The surface that this binder covers on bacterial glycine cleavage system H protein is partly greasy and partly acidic. Its strands present a valine and a phenylalanine beside a glutamate, while a nearby loop and helix each contribute an aspartate. The binder, an 87-residue helical miniprotein, started with its first two helices laid across this patch.

Target sequence: MNIPKELQYTKSHEWLLVEDGVATVGLTDFAQDALGDIVFVNLPQSGDQVSAGEALGDVESVKAVSDVLSPVSGVVAEVNEELLDNPALVNEDPYGAWLVKVEQLTGEEDLLDAAAYEAHCAEEG

Starting binder: SYMEEILMYLMRRFKEFLRSDPRRAKKYAEVVVYQLAKSEEARRVFRELLRRYGGFVRGFIRDSLRIIRELEPGKYERARRVFEEVQ

Predicted structure:
């Protein structure tokens, strides 16, 4: 299981990278493996408000629908349009297949570094 | 086949939201169009579904093209050509 050291993580298996006040958010390798083949993603629109710990959207496989919880509060600056046509990128390259970018950051969940997230995954598995 | 399961799932989700949330329905249709454009297996399976469930699948094609044209007309011609190639 790949857990990049540069990222921060949530207990609900979202990753986060903050650069220049903009948070990039995606799903981890653990999440895509647990979900199976992702056939649909439902993402917010640019300009939408998101709140830390609340759903910003969801992902679907033929087995399940799972909420994506926002690690931060703010305003959606950008949505990854490639995923709307090709959701399988989340399975193929979870750390390249970012979901949203959030700006105007006003809050965050308790975030885990890679080591703490790895320990979290081991306890669930 | 697993590809058949995926395509049927997407078409059913499309139908489920077509009346109540047409922008969401459009998104399911766009995933199907992408699969058909990029995957020979998806095209083969879709043609089989057309033969087995023709009324359902043709309805999906018609309704997909209508909603794409209405909500995102810039994607209409590509979607039309993709569906034409599998019919």
């Amino acid at each position: 299981m790949n857990i990049p050291k540069e990222l921060q993580y949530t207990k609900s298996h979202e990753w986060l990278l903050v650069e220049d006040g903009v948070a990039t958010v995606g799903l981890t390798d653990f999440a895509q493996d647990a979900l199976g083949d992702i056939v649909f993603v439902n993402l917010p629109q640019s300009g939408d408000q998101v709140s830390a710990g609340e759903a910003l959207g969801d992902v679907e496989s033929v087995k399940a629908v799972s909420d994506v919880l926002s690690p931060v509060s703010g305003v959606v600056a950008e949505v990854n349009e490639e995923l709307l046509d090709n959701p399988a990128l989340v399975n193929e390259d979870p750390y390249g297949a970012w979901l949203v970018k959030v700006e105007q950051l006003t809050g965050e969940e308790d975030l885990l570094d890679a080591a703490a997230y790895e320990a979290h995954c081991a306890e669930e598995g | 086949s697993y590809m058949e399961e995926i395509l049927m799932y997407l078409m059913r989700r499309f139908k489920e939201f077509l009346r109540s949330d047409p922008r969401r329905a459009k998104k399911y249709a766009e995933v199907v169009v992408y699969q058909l454009a990029k995957s020979e297996e998806a095209r083969r399976v879709f043609r089989e579904l057309l033969r087995r469930y023709g009324g359902f699948v043709r309805g999906f094609i018609r309704d997909s093209l209508r909603i794409i044209r209405e909500l995102e007309p810039g994607k209409y011609e590509r979607a039309r050509r993709v569906f034409e190639e599998v019919q």

All structures and outcomes here come from computational prediction rather than measurement, and real binding may differ. Each round made replacements in the current lead, the best binder up to that point, beginning with the starting sequence.

## Round 1: Y9->R/K27->R

Computationally, the binder carrying Y9->R/K27->R bound less favorably than the current lead. On helix 1, Y9 had rested against target V39, E60 and V62 and hydrogen-bonded to E60, while K27 on helix 2 had lain against target F40. The variant could not be placed reliably on the target, and neither replacement could be blamed alone.

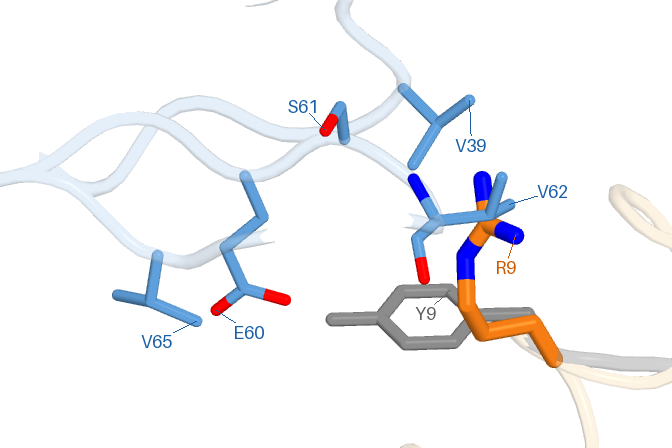
Y9->R overlaid on the earlier pose near target V39, E60 and V62, with the old side chain gray, the new one orange and target residues blue. Here and below, any dashes link polar atoms that lie close in one sampled model; the text follows the consensus of the predictions, so the two can differ.

## Round 2: Y9->I/V31->R

After Y9->I/V31->R, the binder was predicted to hold the target more loosely than the current lead did. Isoleucine lacked the ring and hydroxyl of Y9. Arginine put a long, charged chain on helix 2, where V31 had only grazed target V39, F40, L84, D85 and P87. Either change might explain why no dependable binding arrangement emerged.

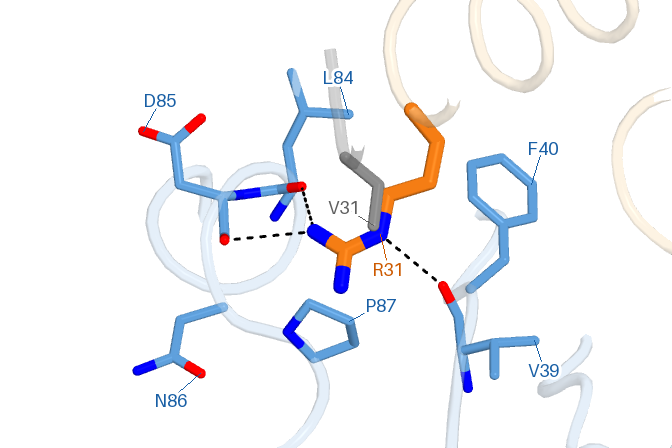
V31->R near target V39, F40, L84, D85 and P87.

## Round 3: Y2->F/Y9->S

In the computational screen, Y2->F/Y9->S was predicted to weaken binding. Phenylalanine removed the hydroxyl through which Y2, on helix 1, had bonded to target D37. Serine kept a hydroxyl at position 9 but was probably too short to cover target V39, E60 and V62. The binder's placement became uncertain.

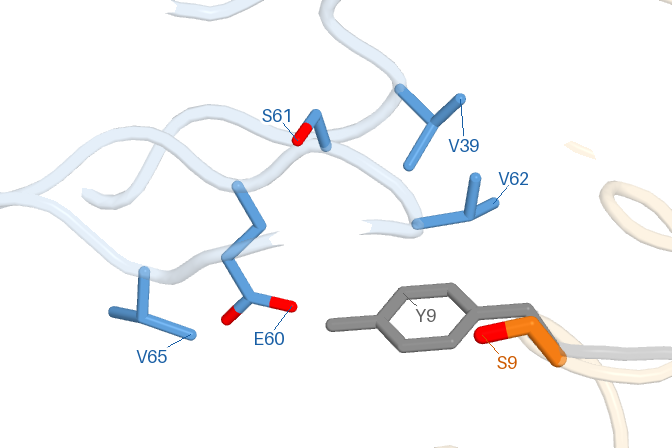
Y9->S overlaid on the earlier pose near target V39, E60 and V62.

## Round 4: Y34->F

For Y34->F, the prediction was essentially unchanged binding. Y34, on helix 2, had leaned on target D85 and N86 and hydrogen-bonded to N86. Phenylalanine kept the packing without the bond, suggesting that the hydroxyl added little. The starting design remained the current lead.

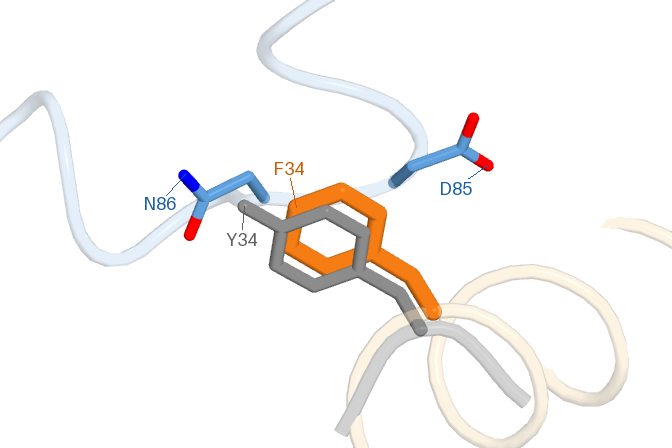
Y34->F beside target D85 and N86.

## Round 5: Y2->H/Y28->L

Y2->H/Y28->L was a predicted loss for binding. Y2 had touched and hydrogen-bonded to target D37, while Y28, on helix 2, had sat against target F40 and E60 and hydrogen-bonded to E60. A leucine side chain cannot form that bond, but with paired changes and no trustworthy complex, the cause stayed open.

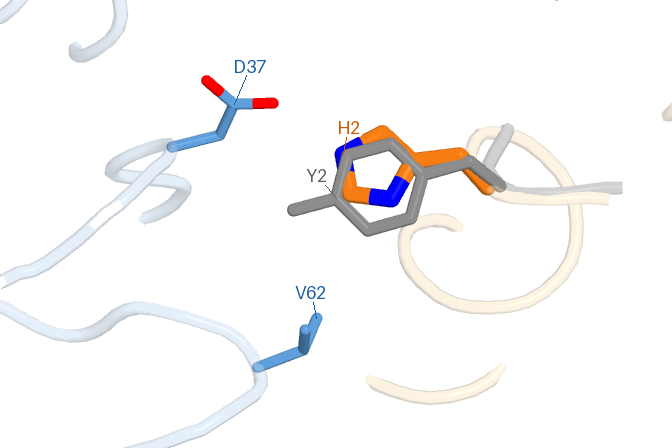
Y2->H overlaid on the earlier pose near target D37 and V62.

## Round 6: E5->W

Computationally, the binder carrying E5->W compared unfavorably with the current lead. E5, on helix 1, had merely brushed target V62, yet the variant had no well-defined position on the target. Lost contacts hardly explained this, though tryptophan may have been too bulky for this edge of the interface.

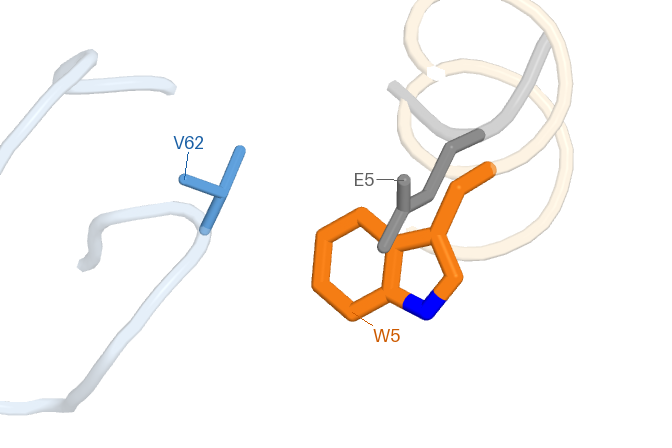
E5->W beside target V62.

## Round 7: Y28->E

After Y28->E, the binder's modelled grip was looser than the current lead's. The tyrosine that had spanned target F40 and E60 gave way to an acid, and the docking became unreliable. Glutamate probably offered F40 less surface while repelling E60, to which the tyrosine had been hydrogen-bonded.

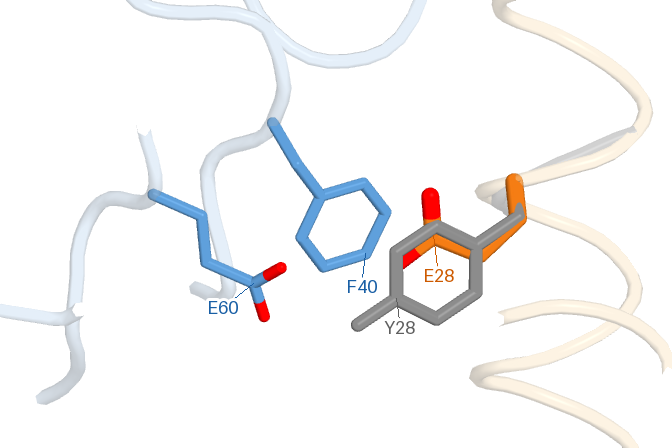
Y28->E overlaid on the earlier pose near target F40 and E60.

## Round 8: Y2->R/K75->R

Y2->R/K75->R was predicted to strengthen binding. R2 still lay against target D37, now with a salt bridge in place of the tyrosine's hydrogen bond. On helix 5, K75 had made no lasting contact, whereas R75 formed a salt bridge with target D85. Binder I6 also settled against target D37, and binder V31 against target D85. Arginine's long reach and positive charge plausibly suited both aspartates, although this round could not divide the credit. The variant became the current lead.

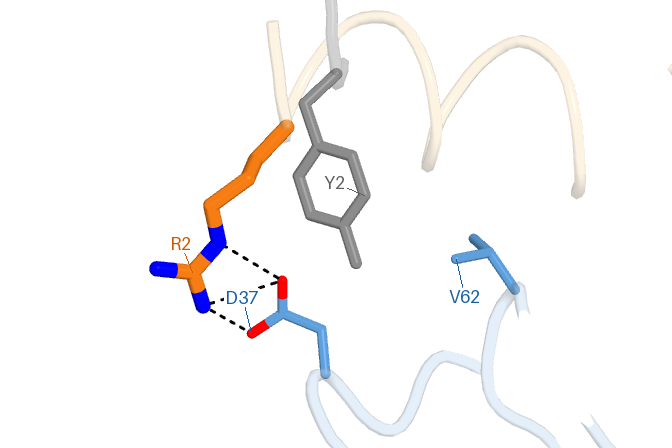
Y2->R near target D37 and V62.

## Round 9: R2->M/R13->L

For R2->M/R13->L, the prediction was much weaker binding than the current lead's. Both helix 1 arginines had formed salt bridges, R2 with target D37 and R13 with target E60. Neither uncharged replacement could supply such a pairing, which may be why no credible complex was found.

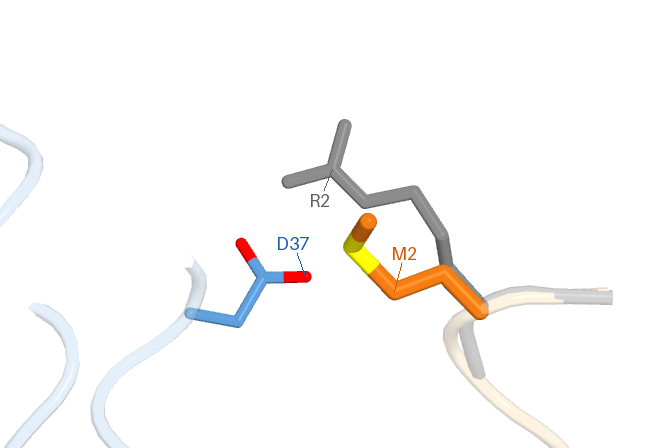
R2->M overlaid on the earlier pose beside target D37.

## Round 10: V31->I

V31->I was a large predicted loss for binding. V31 had nestled against target D85 and P87, and with just one more carbon there, the binder could no longer be positioned with confidence. The likely reading is that this spot had little spare room, which would also fit the result with arginine in round 2.

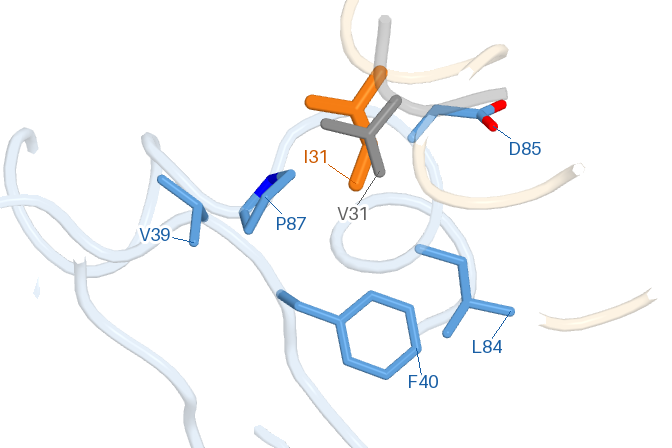
V31->I near target V39, F40, L84, D85 and P87.

## Round 11: I6->H/R13->K

Computationally, the binder carrying I6->H/R13->K bound far less favorably than the current lead. Histidine put a polar ring on helix 1 where I6 had pressed against target D37 and V39. Lysine kept the charge of R13, but its shorter chain and smaller head may have paired less well with target E60. The complex was too uncertain to show which mattered.

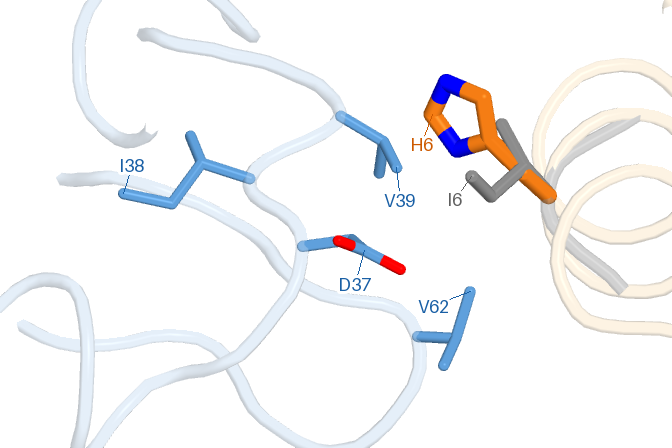
I6->H overlaid on the earlier pose near target D37, I38, V39 and V62.

## Round 12: E5->I

After E5->I, the binder was expected to hold on more loosely than the current lead. Isoleucine packed against target V62, which glutamate had only skimmed, but binder I6 lost its contact with target D37. The new hydrophobic contact may have come at the price of shifting helix 1, a reason always to check a replacement's neighbors.

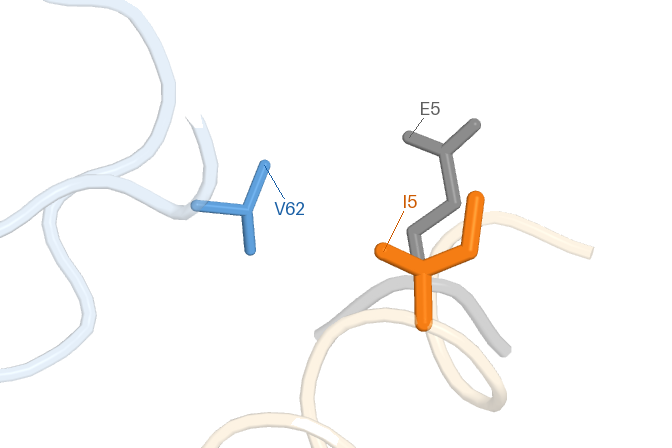
E5->I beside target V62.

## Round 13: R75->H

In the screen, R75->H was predicted to weaken binding. Histidine made no persistent contact, so the salt bridge with target D85 disappeared, and binder V31 also came away from D85. Being shorter and mostly uncharged, histidine was probably a poor partner for that acid. This single change supported a contribution from R75 itself.

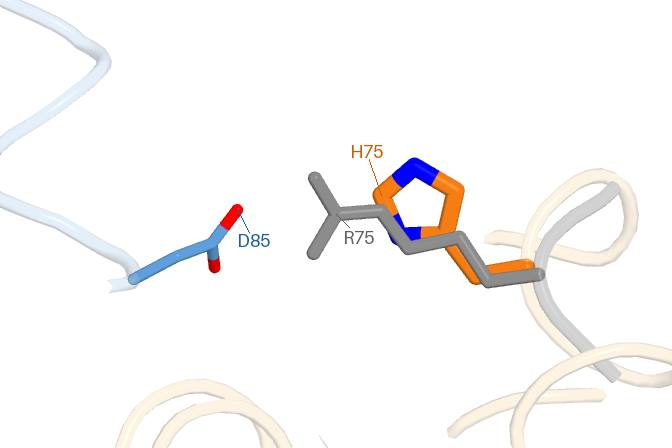
R75->H near target D85.

## Round 14: L10->S

For L10->S, the computed verdict was greatly weakened binding. L10, on helix 1, had rested on target V39, and the serine variant found no convincing fit. A small polar side chain probably left that hydrophobic valine poorly covered.

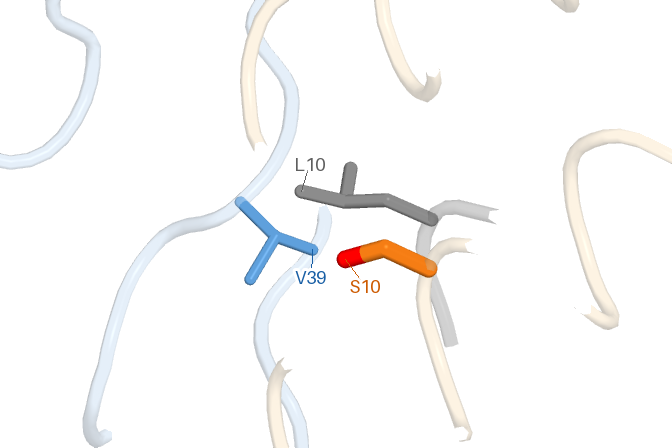
L10->S beside target V39.

## Round 15: Y28->M

Y28->M was a large loss for predicted binding. Methionine offered hydrophobic bulk, but neither a flat ring for target F40 nor a hydroxyl for target E60, and the binding geometry was left unresolved. Together with the leucine and glutamate variants, this suggested that the site favored tyrosine's combination of features.

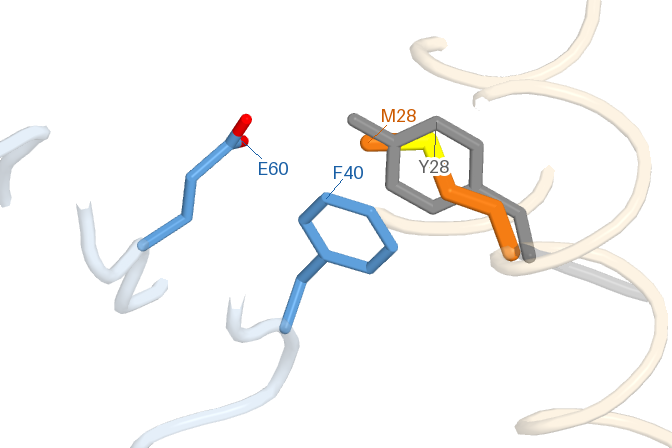
Y28->M near target F40 and E60.

## Round 16: Y9->L

Computationally, the binder carrying Y9->L bound much less favorably than the current lead. Y9 had covered target V39 and V62 while bonding to target E60, and without it no reliable placement emerged. Unlike the earlier replacements here, this one stood alone, implying that hydrophobicity was not enough to substitute for tyrosine.

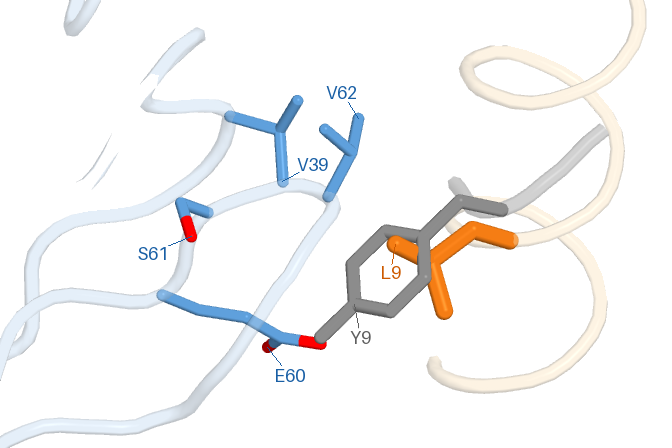
Y9->L near target V39, E60, S61 and V62.

## Round 17: Y34->F

After Y34->F, now in a binder carrying R2 and R75, the predicted hold was tighter than the current lead's. The ring again stayed against target D85 and N86 and gave up the hydrogen bond to N86. These contacts did not explain why the outcome differed from round 4, though the surrounding sequence may have mattered. F34 was carried forward in the new lead.

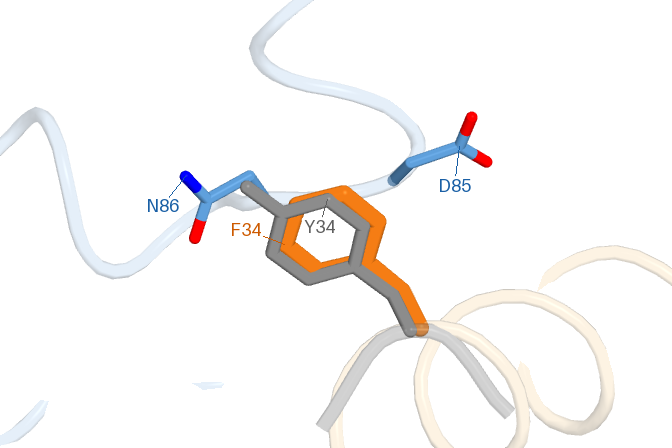
Y34->F beside target D85 and N86.

## Round 18: R13->Y

R13->Y was predicted to weaken binding sharply. Tyrosine could not reproduce the salt bridge with target E60, and the binder's position became doubtful. Since the leucine and lysine variants had also fared poorly, albeit alongside other changes, both the charge and the shape of arginine may have counted.

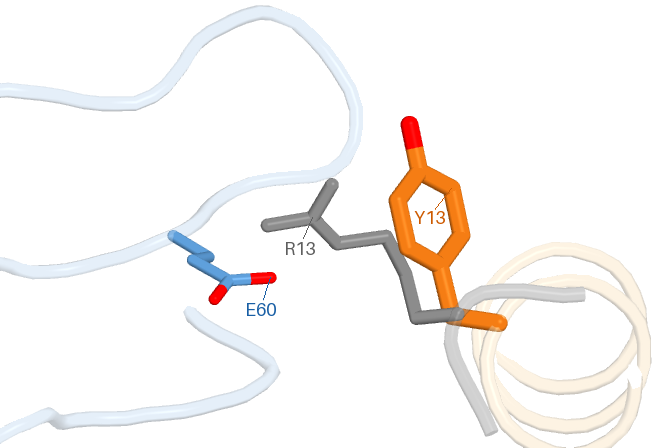
R13->Y beside target E60.

## Round 19: K27->R

For K27->R, the prediction was greatly improved binding relative to the current lead. K27 had lain against target F40. Arginine kept that contact, reached target L84 and hydrogen-bonded to the backbone of target V41. With the charge unchanged, the gain probably came from its longer reach and broad hydrogen-bonding head. This also suggested that Y9->R had been the liability in round 1, though the background differed. R27 was kept.

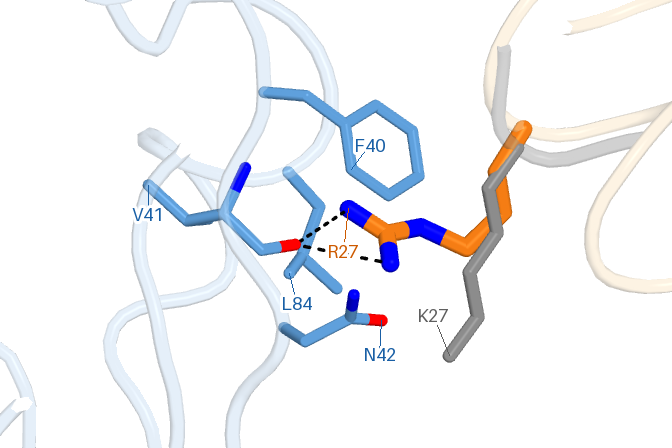
K27->R near target F40, V41, N42 and L84.

## What this target wants from a binder

The best design overall carried Y2->R/K27->R/Y34->F/K75->R and was predicted to bind far better than the start, with a confidently modelled interface.

Final binder: SRMEEILMYLMRRFKEFLRSDPRRAKRYAEVVVFQLAKSEEARRVFRELLRRYGGFVRGFIRDSLRIIRELEPGRYERARRVFEEVQ

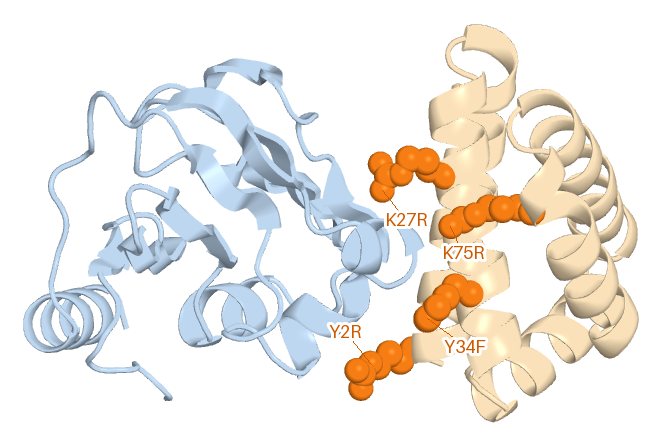
The whole final complex, with the target pale blue, the binder pale orange and side chains that differ from the start as orange spheres.

The predictions favor a binder centered on target V39, F40 and E60. Binder positions 9 and 28 did best as tyrosines, which paired hydrophobic packing with hydrogen bonds to E60. Leucine at 10 covered V39 and arginine at 13 formed a salt bridge with E60. Binder I6 and R24 also joined this core, but I6 was never changed alone and R24 was never varied.

Around the core, the predictions favor arginine at binder position 27 for target F40, L84 and the V41 backbone, at 75 for target D85, and probably at 2 for target D37. They also favor a compact valine at 31 and, once R2 and R75 are present, phenylalanine at 34 against target D85 and N86.

They argue against enlarging binder position 31, putting a large hydrophobic residue at 5, making 10 small and polar, or giving up the central tyrosines or the arginines paired with the target's acids.